The target was the transcriptional coactivator p15 (PC4) C-terminal domain-containing protein.

Target sequence: MPEFTFEIEEKLLVLSENDKGWTKELNRVSFNGAPAKYDIRSWSPDHTKMGKGITLTNDEFQIMVDAFSNKK

Starting antibody Fv, with its heavy (H:) and light (L:) chains each numbered sequentially: VH: QVQLVQSGAEVKKPGASVKVSCKASGYTFTRYRMHWVRQAPGQGLEWMGYIITSSGKAKYNEKFKGKATMTSDTSASTAYMELSSLRSDDTAVYYCARRSFLSLSLAYWGQGTTVTVSS VL: DIVMTQSPSTLSASVGDRVTITCKASQSISKYLAWYQQKPGKAPKLLISDASWLQSGVPSRFSGSGSGTEFTLTISSLQPDDFATYFCQQYREEPYTFGQGTKLEIK

A model of the two together, with the target as the first chain:
Amino acid sequence: MPEFTFEIEEKLLVLSENDKGWTKELNRVSFNGAPAKYDIRSWSPDHTKMGKGITLTNDEFQIMVDAFSNKK
Amino acid sequence: QVQLVQSGAEVKKPGASVKVSCKASGYTFTRYRMHWVRQAPGQGLEWMGYIITSSGKAKYNEKFKGKATMTSDTSASTAYMELSSLRSDDTAVYYCARRSFLSLSLAYWGQGTTVTVSS
Amino acid sequence: DIVMTQSPSTLSASVGDRVTITCKASQSISKYLAWYQQKPGKAPKLLISDASWLQSGVPSRFSGSGSGTEFTLTISSLQPDDFATYFCQQYREEPYTFGQGTKLEIK
């Protein structure tokens, strides 16, 4: 039986940290060995436990980047 | 300033091995994969793969599986690539490289390490 | 593997010329294409990301366009510092692949 796995392959940005050391982050994460996607998610201080979050495809992420880059 | 500084040129005989180093500074080493790219004399660039520096796991372009072994030392902020069973067609410049912040393009490059394999 | 084909392989031009280099992908890569400049004995230098995003510190005479399978790098007024070899690279999917290069020479 395959077990659920994740790998934080790149850690791009820390958005916030709470008083218990959990962070909300933008990272690239591989779930179950799949190619990494952008992921916005809360993490335990040692990054061993995942909180709530959402993945973005490269295309979805690029749409966000383009929109913000054009904003004045 | 992000800098990637590679080890010096190597001259090797066929059948030997070589280990190239890439020391990173100016950013947190474990936050980014480290990519390796080769360039044979007078030729284009070939992506060899990357190492996930935080875990030590590597992903290889199939062309270089069995030839290249990528490792890292997080305490030294250094990535390594070892080439085994060297042949004359392994003669190339080998670069380490890191992605841009908002793009998967390769924004930061080491100066390159020339490996010459002569029979 | 996605094959990246550049044209021309060699281009001769004079200072002040407008130069265009093309890069064609064997399948759609959306906008996941970078352009690099390389001078002899030096590492490649990133010029453009995501087909059209000019890297900080790169002169504005460089521009990129395209999406899908066909991309261009344009130098609007060639300067002496621009004589080099140029590579495109796709990063839509692994293995990442480069074009074979375009050598831009002084006429």

All structures and changes in binding described here were predicted by computation, not measured.

## Variant 1: H:R33V

H:R33, in CDR-H1, formed a salt bridge with target E9 and a backbone hydrogen bond to target E10, but sat near the positive charge of target R28. With H:R33V, the predicted association with the target improved, and this variant became the template, the design on which further mutations were made.

Valine kept the backbone bond and packed against both glutamates. H:Y50 now hydrogen-bonded to target E9 and L:K31 reached target Q62, although H:L102 left target F61. Relief of charge repulsion, with H:Y50 taking over at the glutamate, probably outweighed the lost salt bridge.

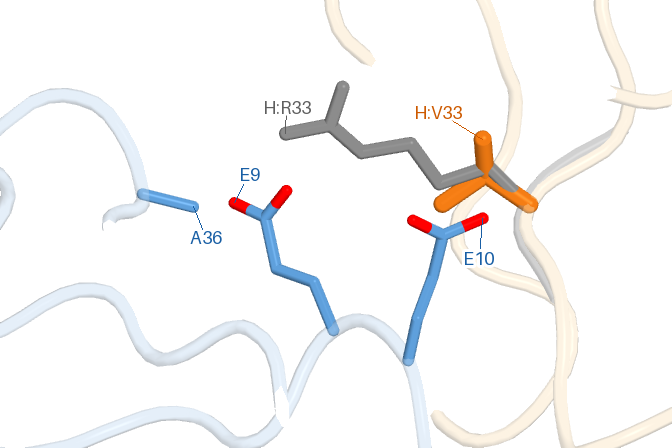
H:R33V beside target E9, E10 and A36, with the old side chain in gray, the new one in orange and target residues in blue. In every panel, a dashed line is a polar contact in that particular model; the text follows the consensus of the predictions, so the two can differ.

## Variant 2: H:L104H

H:L104, in CDR-H3, rested against target R28. Once H:L104H was in the sequence, predicted affinity was far lower, and leucine stayed.

The complex could not be modelled reliably, so the new contacts were unknown. Leucine can lie along the hydrocarbon part of an arginine, and a rigid, polar ring may have fitted that surface poorly.

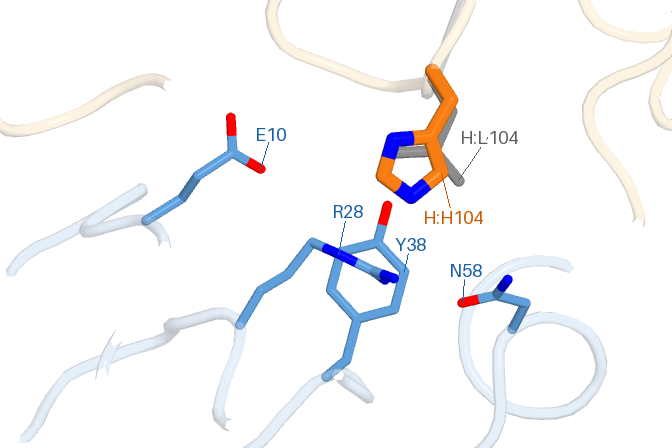
H:L104H laid onto the template's pose, with target E10, R28, Y38 and N58.

## Variant 3: H:F101V

H:F101, also in CDR-H3, made a hydrophobic contact with target L13. The H:F101V mutation compromised predicted affinity and was dropped.

Valine only grazed target L12 and no longer packed against target L13. It was still nonpolar, but apparently too short to cover this patch.

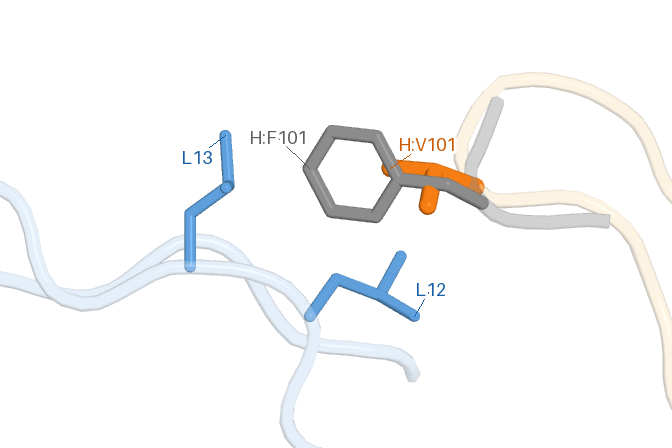
H:F101V beside target L12 and L13.

## Variant 4: H:L104Y

Tyrosine replaced H:L104, the leucine lying against target R28. The H:L104Y change badly hurt predicted binding, leaving the template as it was.

Again, no dependable pose emerged. The failure of both histidine and tyrosine suggested that this site suited an aliphatic side chain better than a ring carrying polar atoms.

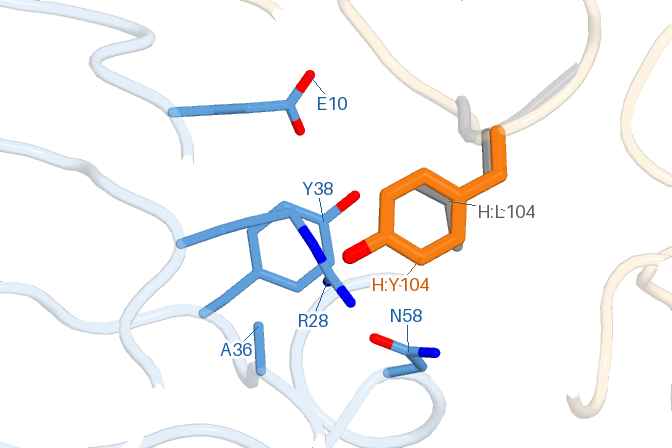
H:L104Y superimposed on the template's pose, with target E10, R28, A36, Y38 and N58.

## Variant 5: H:R99W

H:R99, in CDR-H3, formed a salt bridge with target E10, hydrogen-bonded to target Y38 and packed against target E10 and L12. It also lay near the like charge of target R28. With H:R99W, the modelled association deteriorated sharply, so arginine was retained.

The binder's placement became uncertain. Tryptophan could not supply the charge pair, and its bulky ring may also have crowded the site.

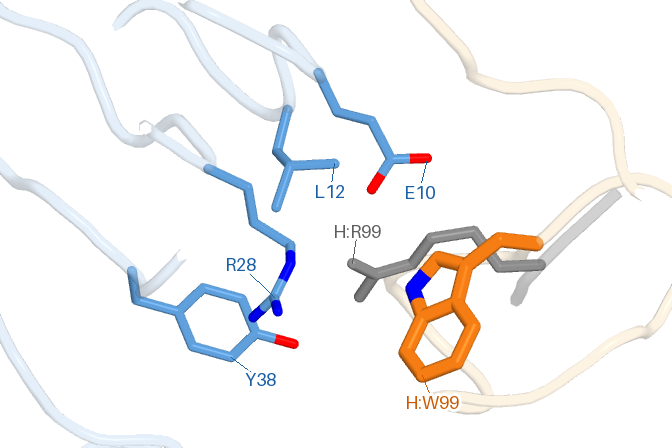
H:R99W laid onto the template's pose, with target E10, L12, R28 and Y38.

## Variant 6: H:F101H

H:F101, the partner of target L13, was exchanged for a smaller aromatic residue. Once H:F101H was in place, computed affinity was lower, and the template kept phenylalanine.

Histidine found no lasting contact with the target. Taken with the valine result, this suggested that the position needed both reach and hydrophobicity, and that a ring alone was not enough.

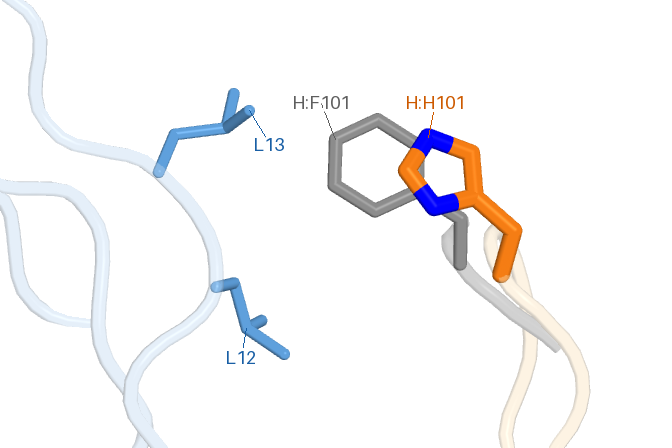
H:F101H beside target L12 and L13.

## Variant 7: L:R92D

L:R92, in CDR-L3, formed a salt bridge with target D59, and aspartate reversed its charge. The L:R92D mutation boosted predicted affinity and joined H:R33V in the template.

Aspartate had no consistent target partner, while H:L102 gained packing against target V65. These contacts did not readily explain the gain. Exposed salt bridges often contribute little because water competes for both charges, which may have made this one dispensable.

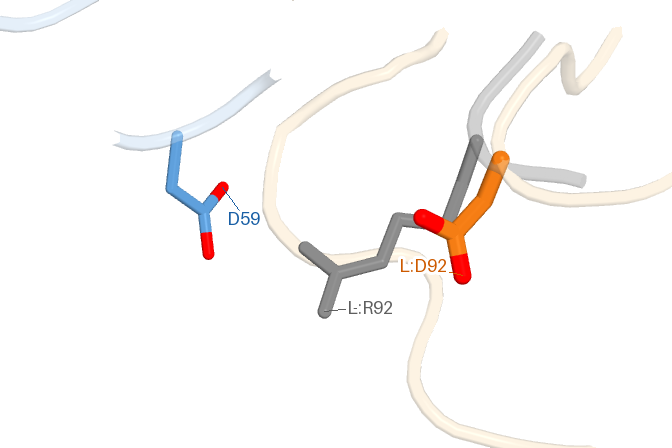
L:R92D shown with target D59.

## Variant 8: H:S54H

H:S54, in CDR-H2, only brushed target I8. The H:S54H change was about neutral for predicted binding and was not carried forward.

Histidine made a hydrogen bond to the backbone of target I8. Such a bond replaces bonds to water, so its net benefit may have been negligible.

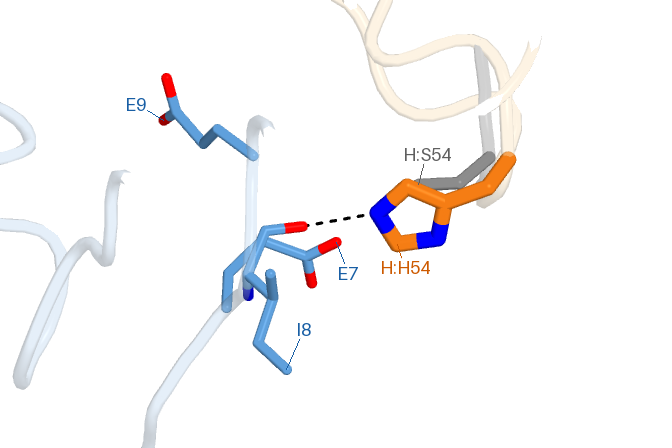
H:S54H beside target E7, I8 and E9.

## Variant 9: H:V33P and H:I52V

H:V33 packed against target E9 and E10 and bonded to the latter through its backbone, while H:I52, in CDR-H2, leaned on target E9. With H:V33P and H:I52V together, the predicted association deteriorated greatly, and neither was kept.

H:V52 still touched target E9, but H:P33 retained only the packing against target E10, and H:R99 lost contact with target L12. Proline lacks an amide hydrogen and restricts the backbone, making the missing hydrogen bond a plausible cause. Neither mutation was tested alone, however, so the blame could not be assigned.

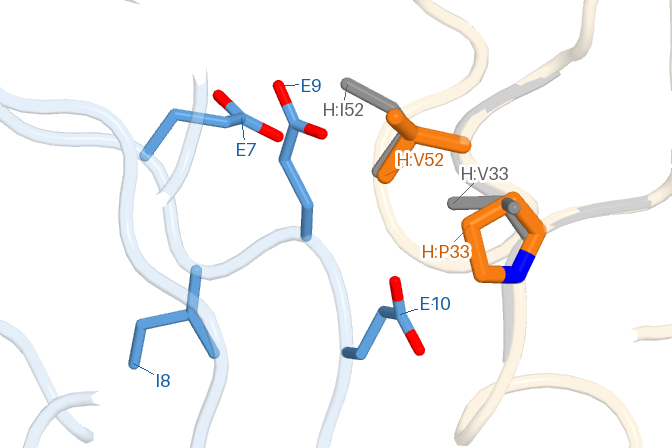
H:V33P and H:I52V with target E7, I8, E9 and E10.

## Variant 10: H:R99G

Glycine removed the H:R99 side chain, which had engaged target E10, L12 and Y38 while sitting near target R28. Once H:R99G was in the sequence, expected affinity was much lower, and the template stood.

No trustworthy model of the complex resulted. Since glycine could not crowd the site, bulk alone could not account for both failures here. The shared loss of arginine's interactions, particularly its salt bridge, was the likelier explanation.

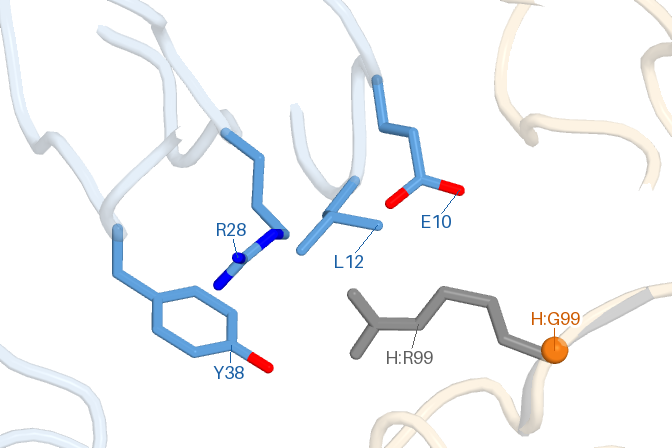
H:R99G superimposed on the template's pose, with target E10, L12, R28 and Y38.

## Variant 11: H:L102N

H:L102, in CDR-H3, lay against V65 on a target helix. The H:L102N mutation severely compromised predicted affinity and was discarded.

Asparagine made only a glancing contact with target Q62, and L:W53 lost its packing against target S69. Asparagine is close to leucine in size, so the likely problem was a polar amide facing a nonpolar surface.

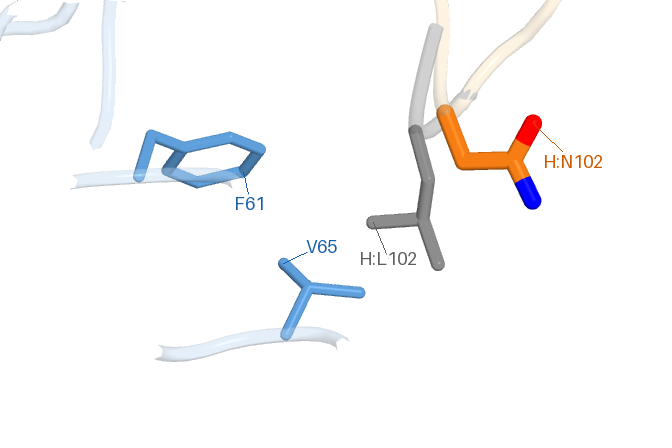
H:L102N beside target F61 and V65.

## Variant 12: H:I52L

H:I52, which packed against target E9, was replaced by its isomer. The H:I52L change hurt modelled binding, so isoleucine remained.

Leucine touched both target E7 and E9, but H:Y50 no longer packed against the latter. Moving the side chain's branch point may have disturbed this neighbour at a cost greater than the added contact was worth.

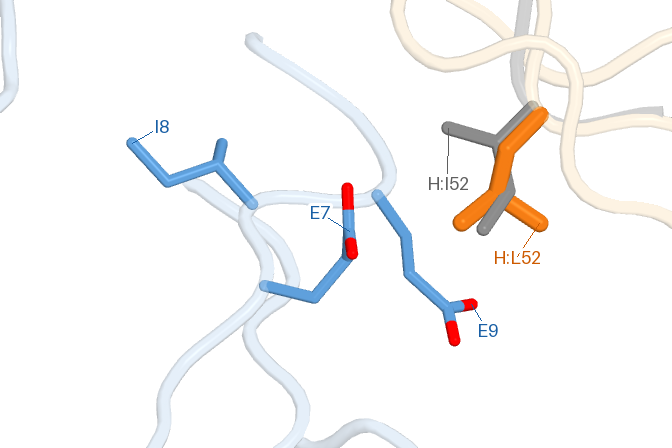
H:I52L beside target E7, I8 and E9.

## Variant 13: H:R31S

H:R31, in CDR-H1, packed against target K11, and their backbones shared a hydrogen bond. With H:R31S, the predicted association seemed to hold, and the template was left unchanged.

Serine preserved both contacts and added a hydrogen bond to the backbone of target K11. The position probably worked mainly through its main chain, which would explain why such different side chains performed alike.

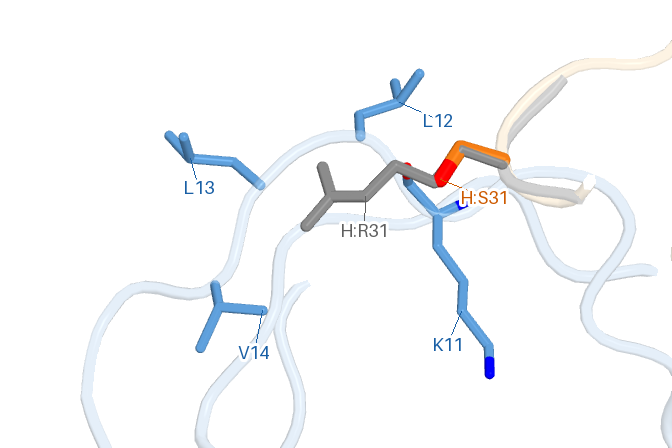
H:R31S with target K11, L12, L13 and V14.

## Variant 14: L:D50V

L:D50, in CDR-L2, was in only marginal contact with target Q62. Once L:D50V was introduced, computed affinity was essentially unchanged, and aspartate stayed.

Valine packed against target Q62. A small nonpolar contact with a polar glutamine presumably offered too little to matter.

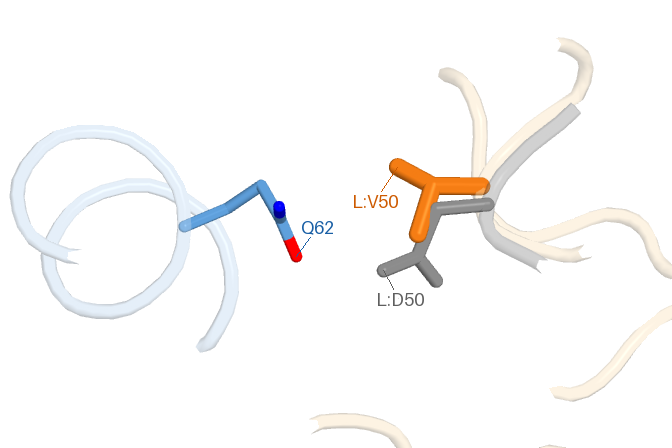
L:D50V beside target Q62.

## Variant 15: H:S103R

H:S103, in CDR-H3, had no persistent contact with the target. The H:S103R mutation boosted predicted affinity and entered the template alongside H:R33V and L:R92D.

Arginine reached the target helix, hydrogen-bonding to its Q62 and forming a salt bridge with its D66. The long, positive side chain probably helped by engaging partners beyond serine's reach without giving up an existing contact.

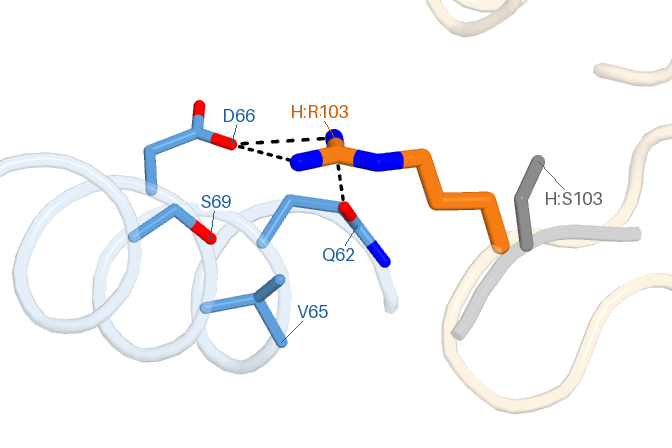
H:S103R with target Q62, V65, D66 and S69.

## Variant 16: H:F101L

In this template, H:F101 packed against both target L12 and L13. The H:F101L change was roughly neutral for predicted binding and was not adopted.

Leucine kept both contacts, while H:K57 gained packing against target E7 and H:R99 against target Y38. Set beside valine and histidine, it suggested that a sufficiently long hydrophobic side chain was enough, aromatic or not.

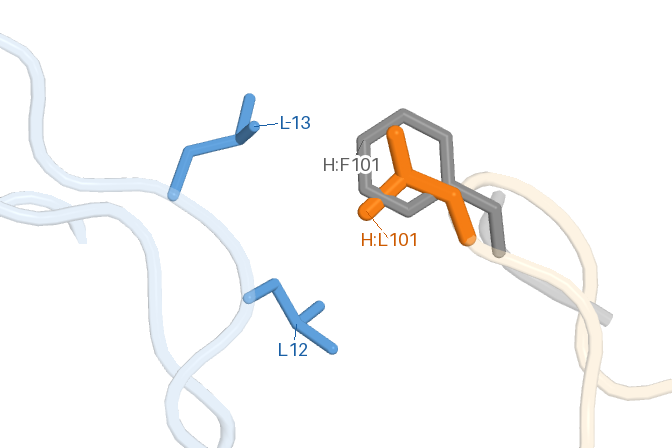
H:F101L beside target L12 and L13.

## Variant 17: H:Y32K and L:Y32S

H:Y32, in CDR-H1, rested on target L12. L:Y32, in CDR-L1, packed against target N58, D59 and Q62 and hydrogen-bonded to the first two. With H:Y32K and L:Y32S together, the predicted association improved, and both entered the template.

H:K32 packed against target E10 and formed a salt bridge with it, whereas L:S32 only skimmed target D59 and Q62. H:L102 gained a backbone hydrogen bond to target Y38, while H:R99 lost its own bond to that residue and its packing against target L12. The new charge pair or a resettling of CDR-H3 may have helped, but neither mutation could be credited separately.

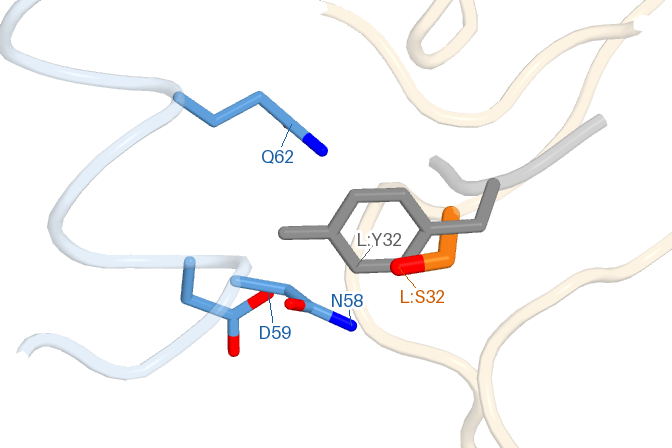
L:Y32S with target N58, D59 and Q62.

## The resulting design

Variant 17 was the best design overall. It carried H:Y32K, H:R33V, H:S103R, L:Y32S and L:R92D, had a confidently modelled interface, and was predicted to bind far better than the starting antibody.

Its sequence: VH: QVQLVQSGAEVKKPGASVKVSCKASGYTFTRKVMHWVRQAPGQGLEWMGYIITSSGKAKYNEKFKGKATMTSDTSASTAYMELSSLRSDDTAVYYCARRSFLRLSLAYWGQGTTVTVSS VL: DIVMTQSPSTLSASVGDRVTITCKASQSISKSLAWYQQKPGKAPKLLISDASWLQSGVPSRFSGSGSGTEFTLTISSLQPDDFATYFCQQYDEEPYTFGQGTKLEIK

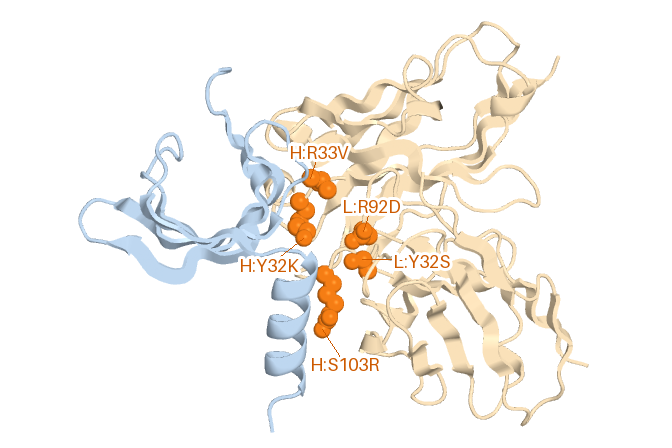
The whole final complex, with the target in pale blue, the binder in pale orange and side chains that differ from the start as orange spheres.

## What the predictions favored

Along the target's acidic strand, the predictions favored backbone hydrogen bonds supported by well-placed positive charges. In the final model, H:R31 and H:V33 bonded through their backbones to target K11 and E10. H:K57 paired with target E7, H:K59 with target E9, and both H:K32 and H:R99 with target E10. Placement mattered more than net charge: valine outperformed arginine at H:33, while H:R99 tolerated neither replacement, although both arginines lay near target R28. Isoleucine was preferred to leucine at H:52.

In CDR-H3, the predictions favored phenylalanine or leucine at H:101 against target L12 and L13, leucine at H:102, finally against target L12 and F61, and leucine at H:104 against target R28. Arginine at H:103 added a link to D66 on the target helix. Aspartate did better than arginine at L:92 for unclear reasons, and H:31, H:54 and L:50 each tolerated the one substitution tried.

The changes to avoid, on these predictions, were removing arginine from H:99, placing a short or polar residue at H:101, making H:102 polar, putting polar rings at H:104, and combining proline at H:33 with valine at H:52.